Target, an LCCL domain-containing protein from the Colletotrichum acutatum species complex: MAAPATKTIADLNGKWVMNKTLSDSPEPALALQGIGWMTRKAVGLATVTLDVKQYTAPPSPPGSGTEPVTHFDIDQFATAGLKGTTEKRCVDNEWREHSDWMFGSVRGQSRWMTLAEIEDEFLKKGWLEGDAEATGPDGKAHLYSHVESIDNGWTASQIWGFQTVEGERRYTRNVLVQKGGKRVEIRLVYDYLP

Starting design, a 90-residue minibinder: QNEKDEQRKEENRFIMLILRYIKILIENNSLSEEEQEEVEAELEKLRKKMKKELKEEGKDSEEERELEKKLLKDIEELLEMLKKLRKKEQ

The predicted pose of the binder on its target:
């Protein structure tokens, strides 16, 4: 399902499902991140849904400032409603450490970006722009999320936004995973679930 | 401490999903010899992990310990199925 016009980077609230036909396979990225074969295959067979809660609140964990910022709390669910991991993003460009069973110890930071601020040529590709998309703080259309493994030497950078994919406007993430000079570039495409 | 316990519970639930999918692949003869070796190695790691978790007394509810026992049994069943496939292919 195409994204409704009312869904923009300022309001991703709701439920989304990964479109496996339109998405690049995540397997090469997961492999570079050290994820085992069985886990990668289970992810590839699962229907992945996101339950997105996007809200404004003071930074948490505490950052350098106290002004309200955007938060994303995203629960991921596999087939049959089995809960997977939870993504938490505090969009104030502060580093925060986190550990989870799949990726181990990581630190991450998130911030708003315009198209012009995106430096990597792959991360910069394909975005819809203009006033209808630039609904984030200071008129920004994109979320940048950057994660570094503390122990395993990889980094993962994502840009979120909307692209035209097979003639329809869809929520997408451009994902770049790097380790030891290797790069894996994937685009993930999500369908809106009314 | 509570975060580590919740992470372990989430992981065990995901392991249950993984084992279901792997069983389907084995039953449908959908694994190459190379893939069978990879799965066997990973199942052996999971077996060791589950045995270690079961040895850690007092950390889990009875319900969680029963899940861990079931996962270990399922892992051992899958390992036996793979051994039979390897012998058949020889």
């Amino acid at each position: 399902m195409a994204a409704p016009a009312t869904k923009t980077i300022a309001d991703l609230n709701g439920k989304w499902v990964m479109n496996k036909t339109l998405s690049d396979s995540p397997e090469p990225a997961l492999a570079l991140q050290g994820i085992g074969w069985m886990t990668r295959k289970a992810v590839g067979l699962a229907t992945v849904t996101l339950d997105v809660k996007q809200y404004t609140a003071p930074p948490s964990p505490p950052g350098s400032g106290t002004e309200p910022v955007t938060h994303f709390d995203i629960d991921q669910f596999a087939t049959a409603g089995l809960k997977g991991t939870t993504e938490k993003r505090c969009v104030d460009n502060e580093w925060r450490e986190h550990s989870d069973w799949m990726f181990g110890s990581v630190r991450g930071q998130s911030r708003w970006m315009t198209l012009a601020e995106i430096e990597d040529e792959f991360l910069k590709k394909g975005w819809l722009e203009g006033d209808a998309e630039a609904t984030g703080p200071d008129g920004k259309a994109h979320l940048y999320s950057h994660v570094e493994s503390i122990d395993n030497g990889w980094t993962a950078s994502q840009i979120w936004g909307f692209q035209t994919v097979e003639g329809e406007r869809r929520y997408t993430r451009n994902v770049l995973v790097q380790k030891g000079g290797k790069r894996v570039e994937i685009r993930l495409v999500y369908d809106y679930l009314p | 401490q509570n975060e580590k316990d919740e992470q372990r519970k989430e992981e065990n639930r995901f392991i249950m999903l993984i084992l279901r999918y792997i069983k389907i692949l084995i039953e449908n003869n959908s694994l190459s010899e190379e893939e069978q070796e990879e799965v066997e190695a990973e199942l052996e790691k999971l077996r060791k992990k589950m045995k270690k978790e079961l040895k850690e007394e007092g950390k889990d509810s009875e319900e969680e310990r029963e899940l861990e026992k079931k996962l270990l049994k399922d892992i051992e069943e899958l390992l036996e199925m793979l051994k039979k496939l390897r012998k058949k292919e020889q």

The binder meets the target with its first two helices. On helix 1, Gln7, Glu11 and Phe14 gather around the target's Trp101 loop, Arg13 and Leu17 rest on target Leu82, and Ile18, Tyr21 and Ile22 follow a target helix from Met38 to Leu45. Helix 2 covers target Trp37 and Met38, whose backbone accepts or donates hydrogen bonds with binder Glu42.

All structures and binding outcomes here are predictions from modeled complexes, not measurements. Each candidate is compared with its parent, the best design up to that point.

## Candidate 1

Glu11Met, Ile18Ser and Tyr21Trp together are predicted to bind far worse than the starting design. The variant cannot be placed reliably on the target. In the parent, these positions touch target Trp101, the Met38/Thr39/Ala42 patch and Leu45, respectively. Replacing isoleucine with a small polar serine plausibly removes hydrophobic contact, but no substitution can be singled out.

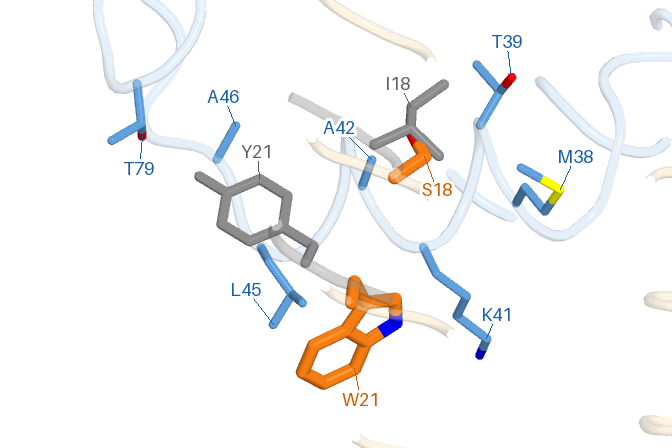
Binder Tyr21Trp and Ile18Ser near target Met38, Ala42 and Leu45, with old side chains gray, new ones orange and target residues blue. Only one of the repeated predictions is pictured each time, with dashes for its possible hydrogen bonds; a bond that most other predictions lack is treated as absent in the text.

## Candidate 2

Arg13Val is expected to reduce affinity sharply. Valine still touches target Leu82, as arginine does. Elsewhere, binder Gln7 loses its hydrogen bond to the target Trp101 backbone, and binder Glu38 gains one to target Trp37. These shifts do not readily explain so large a drop, though valine's poor helix propensity may contribute.

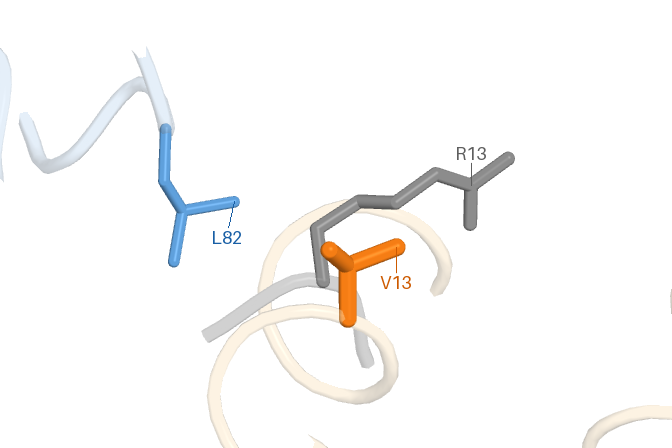
Binder Arg13Val beside target Leu82.

## Candidate 3

With Phe14Leu, the design scores far below the parent, and its position on the target becomes uncertain. The parent's ring lies against target Val43 and Trp101. Leucine is also hydrophobic, so the site seems to depend on phenylalanine's size and flat shape.

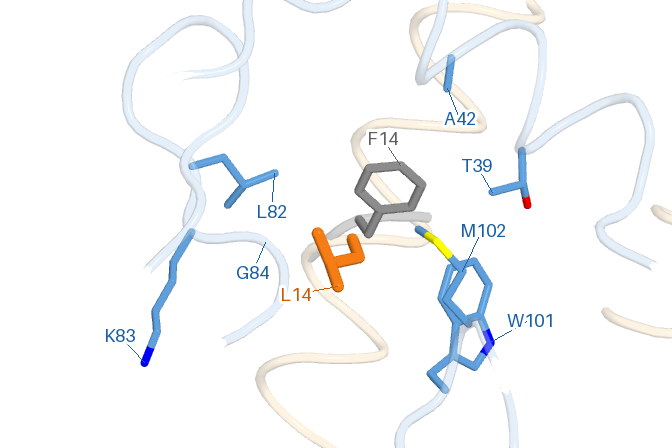
Binder Phe14Leu among target Thr39, Leu82, Trp101 and Met102.

## Candidate 4

Glu11Asp is predicted to bind better. Glutamate only leans against target Trp101, whereas aspartate also touches Asp100 and hydrogen-bonds to the Trp101 backbone, a bond that binder Gln7 gives up. The shorter side chain apparently positions the same charge better for this loop.

Nearby, binder Glu10 gains a hydrogen bond to the target Thr86 backbone, and binder Phe14 and Ile15 reach target Thr85 and Trp101, respectively. This design becomes the parent.

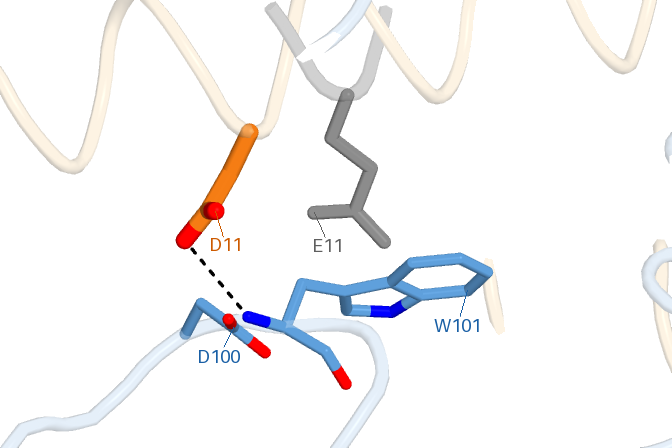
Binder Glu11Asp next to target Asp100 and Trp101.

## Candidate 5

Ala41Ser, on helix 2, leaves predicted binding essentially unchanged. Neither side chain makes lasting contact with the target, so the added hydroxyl has no evident partner there. The substitution is not kept.

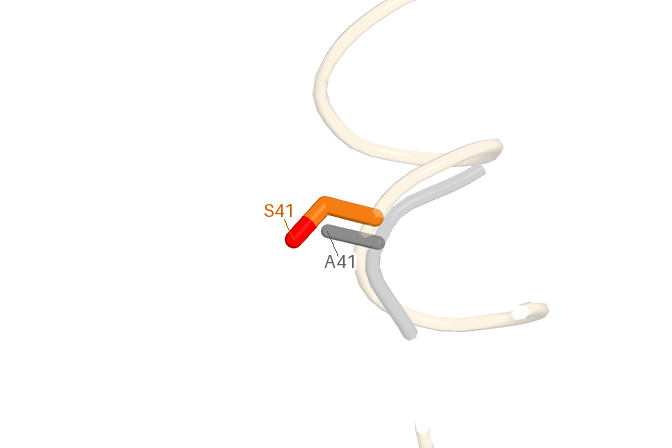
Binder Ala41Ser, with no target residue close enough to show.

## Candidate 6

Combining Gln7Leu, Phe14Ala and Lys45Gln is expected to give a much weaker binder. Position 7 trades its contact with target Asp100 for a glancing one with Ser99. Position 14 keeps target Trp101 but loses Thr85 and Met102, while position 45 stays clear of the target. Binder Glu10 also loses its bond to target Thr86. The interface thins around the loop, though this candidate alone cannot apportion the loss.

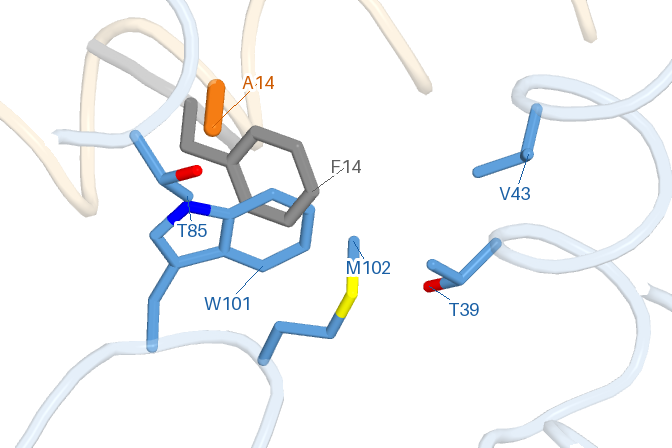
Binder Phe14Ala amid target Thr85, Trp101 and Met102.

## Candidate 7

Phe14Ala alone is predicted to bind worse. Where the ring contacts target Thr85, Trp101 and Met102, alanine only grazes Thr85, and the bond from binder Glu10 to target Thr86 again disappears. A methyl group probably cannot fill the space. The drop is smaller than in candidate 6, suggesting that Gln7Leu, Lys45Gln or both add to the cost there.

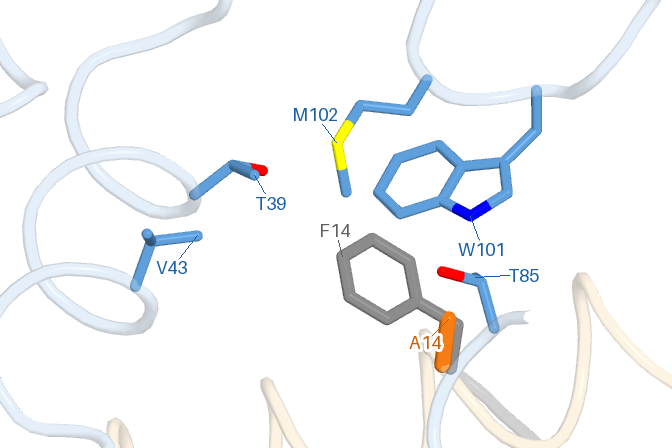
Binder Phe14Ala as a single substitution, near target Val43, Thr85 and Trp101.

## Candidate 8

Leu19Tyr scores far below the parent and yields no dependable complex. Leucine merely brushes target Met38, so lost contact hardly explains the result. The larger ring may crowd the interface or disturb the binder's own helices.

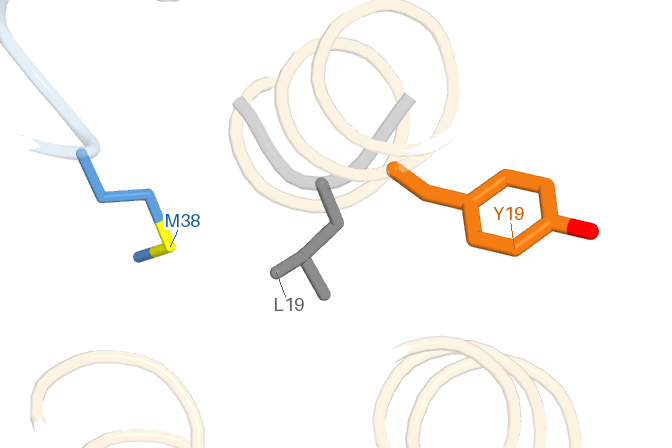
Binder Leu19Tyr near target Met38.

## Candidate 9

Glu6Lys scores about level with the parent. This position, early in helix 1, has no persistent target contact with either residue, which probably explains why reversing its charge matters so little. Glutamate stays.

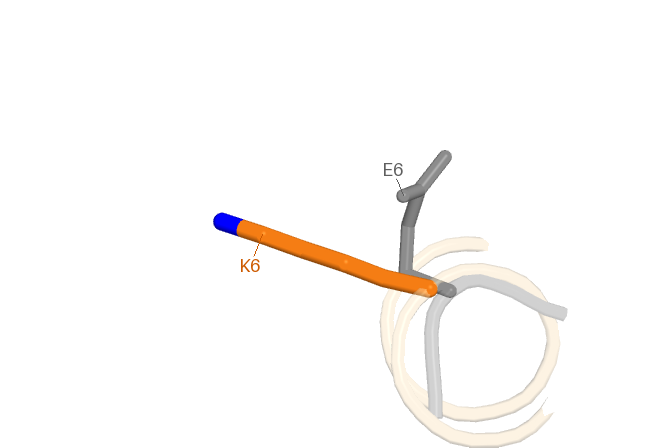
Binder Glu6Lys, with no target residue within drawing range.

## Candidate 10

The set Phe14Ile, Glu35Gly and Glu38Val is expected to reduce affinity greatly. No trustworthy binding arrangement emerges. It removes the ring beside target Trp101 and alters the glutamates beside target Trp37, of which Glu38 makes only slight contact. Earlier results make position 14 a suspect, but glycine and valine could also destabilize helix 2.

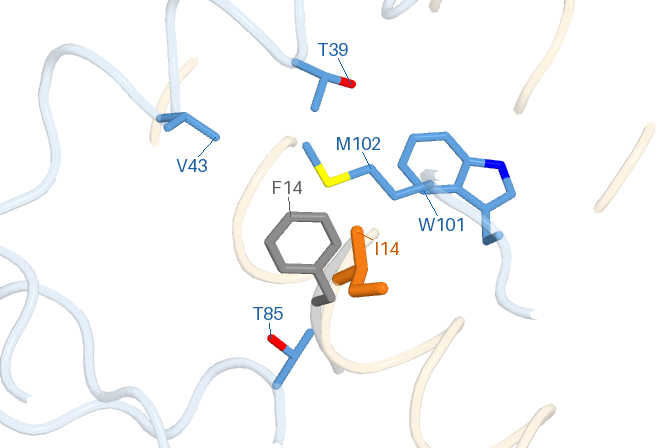
Binder Phe14Ile, overlaid on the parent's pose, with target Thr85, Trp101 and Met102.

## Candidate 11

Asp11Lys, Leu25Tyr and Glu38Ala make a design that is expected to be a weaker binder. Lysine still touches target Trp101 but loses the backbone hydrogen bond and the Asp100 contact. Tyrosine keeps target Leu45 but not Lys41, and alanine no longer reaches target Trp37.

Binder Gln7 regains backbone bonds to the target loop, and binder Glu10 swaps its bond to target Thr86 for a salt bridge with Lys83. These gains apparently fail to compensate, and the cost of each substitution remains unresolved.

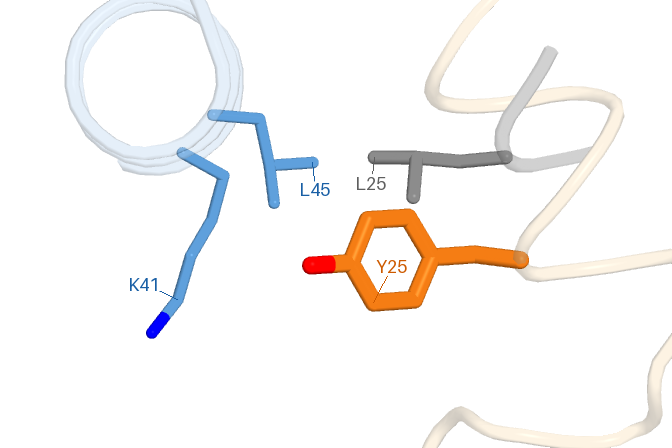
Binder Leu25Tyr beside target Lys41 and Leu45.

## Candidate 12

Asp11Ser, Glu42Met and Leu43Met are together predicted to bind much worse, leaving the docking uncertain. In the parent, Asp11 bonds to the target backbone at Trp101 and Glu42 at Trp37 and Met38, while Leu43 touches target Met38. Methionine cannot replace a carboxylate's hydrogen bonds, so weakening both polar anchors at once is a plausible cause.

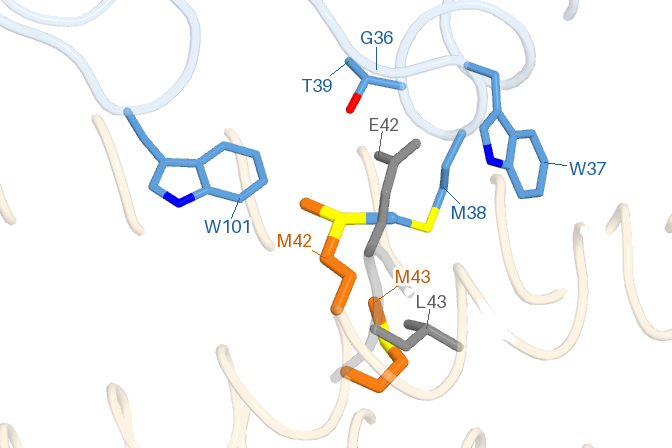
Binder Glu42Met and Leu43Met near target Gly36, Trp37 and Met38.

## Candidate 13

Ile22Met, Asn29Asp and Glu38Ile are jointly expected to enhance affinity greatly. Methionine keeps isoleucine's contact with target Met38 and extends to Lys41. Isoleucine at position 38 sits against target Trp37, which glutamate only skims, and binder Val39 regains contact with target Met38. Asp29, in a loop, stays off the target, like the asparagine it replaces.

Fuller hydrophobic coverage of the target helix is the likely benefit, although no substitution is tested alone. All three pass into the new parent.

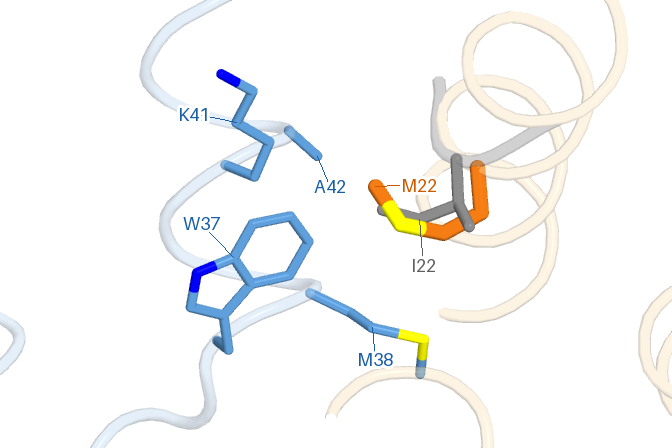
Binder Ile22Met with target Trp37, Met38, Lys41 and Ala42.

## Candidate 14

With Asp11Tyr, Phe14Arg and Glu35Val, the design scores far below the new parent. Its binding mode is unresolved. The substitutions remove the carboxylate that bonds to target Trp101, put a charge in the largely nonpolar site between target Thr39, Thr85, Trp101 and Met102, and alter a contact with target Trp37. Any of these could contribute.

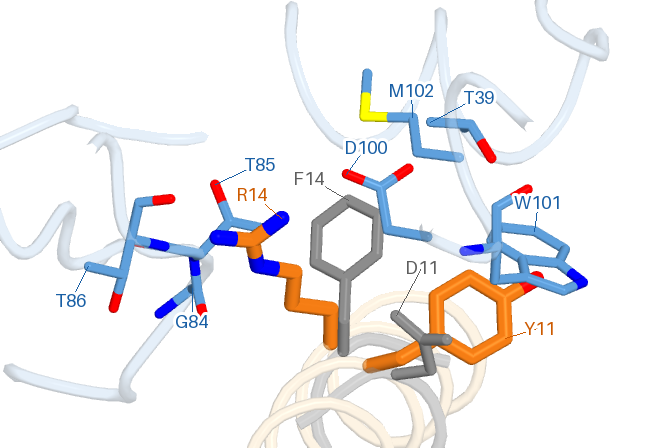
Binder Phe14Arg and Asp11Tyr, overlaid on the parent's pose, near target Thr85, Asp100, Trp101 and Met102.

## Candidate 15

Phe14Trp is predicted to bind far worse. Tryptophan keeps target Thr85, Trp101 and Met102 and adds Val43 and Gly84, but loses Thr39. Binder Asp11 slips off target Asp100, and Met16 replaces Arg20 against target Leu82. The larger ring seems to shift helix 1, so broader contact need not mean a better fit.

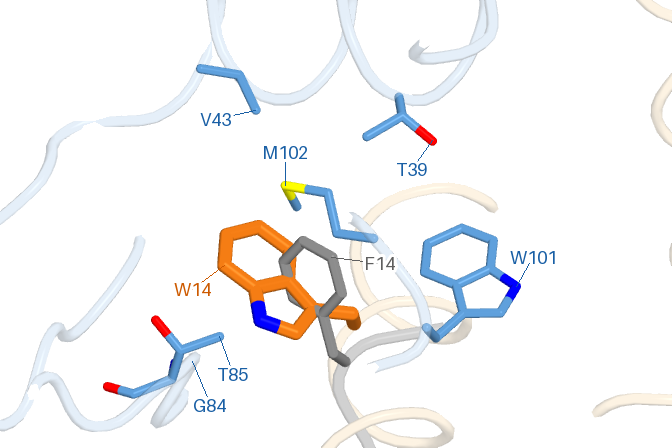
Binder Phe14Trp among target Val43, Gly84, Thr85, Trp101 and Met102.

## The final design

Candidate 13 is the best overall, carrying Glu11Asp, Ile22Met, Asn29Asp and Glu38Ile. It is predicted to bind far better than the starting design, with a confidently modeled interface.

Final sequence: QNEKDEQRKEDNRFIMLILRYMKILIENDSLSEEEQEIVEAELEKLRKKMKKELKEEGKDSEEERELEKKLLKDIEELLEMLKKLRKKEQ

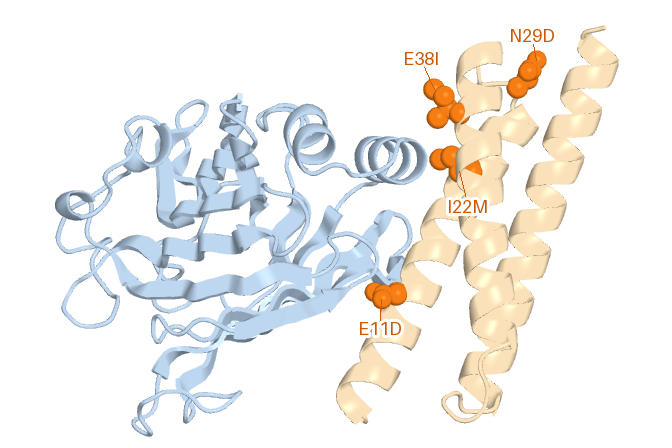
The final complex, with the target pale blue, the binder pale orange and side chains that differ from the start as orange spheres.

## What this target wants

Beside target Trp101, the predictions favor phenylalanine at binder position 14, where leucine, alanine and tryptophan all fall short. They also favor backbone hydrogen bonds at both ends of the site: a short Asp11 for target Trp101, and Glu42 for target Trp37 and Met38, though Glu42 is never changed alone.

Along the target helix, the favored surface is hydrophobic. Binder Ile18, Tyr21, Met22 and Leu25 cover target Met38 through Leu45, while Ile38 and Val39 meet target Trp37. The support for Met22 and Ile38 comes as a group with Asp29.

The predictions argue against valine in place of binder Arg13 and tyrosine in place of Leu19, despite their modest contacts. Changes tried at binder positions 6 and 41, away from the target, offer no predicted gain.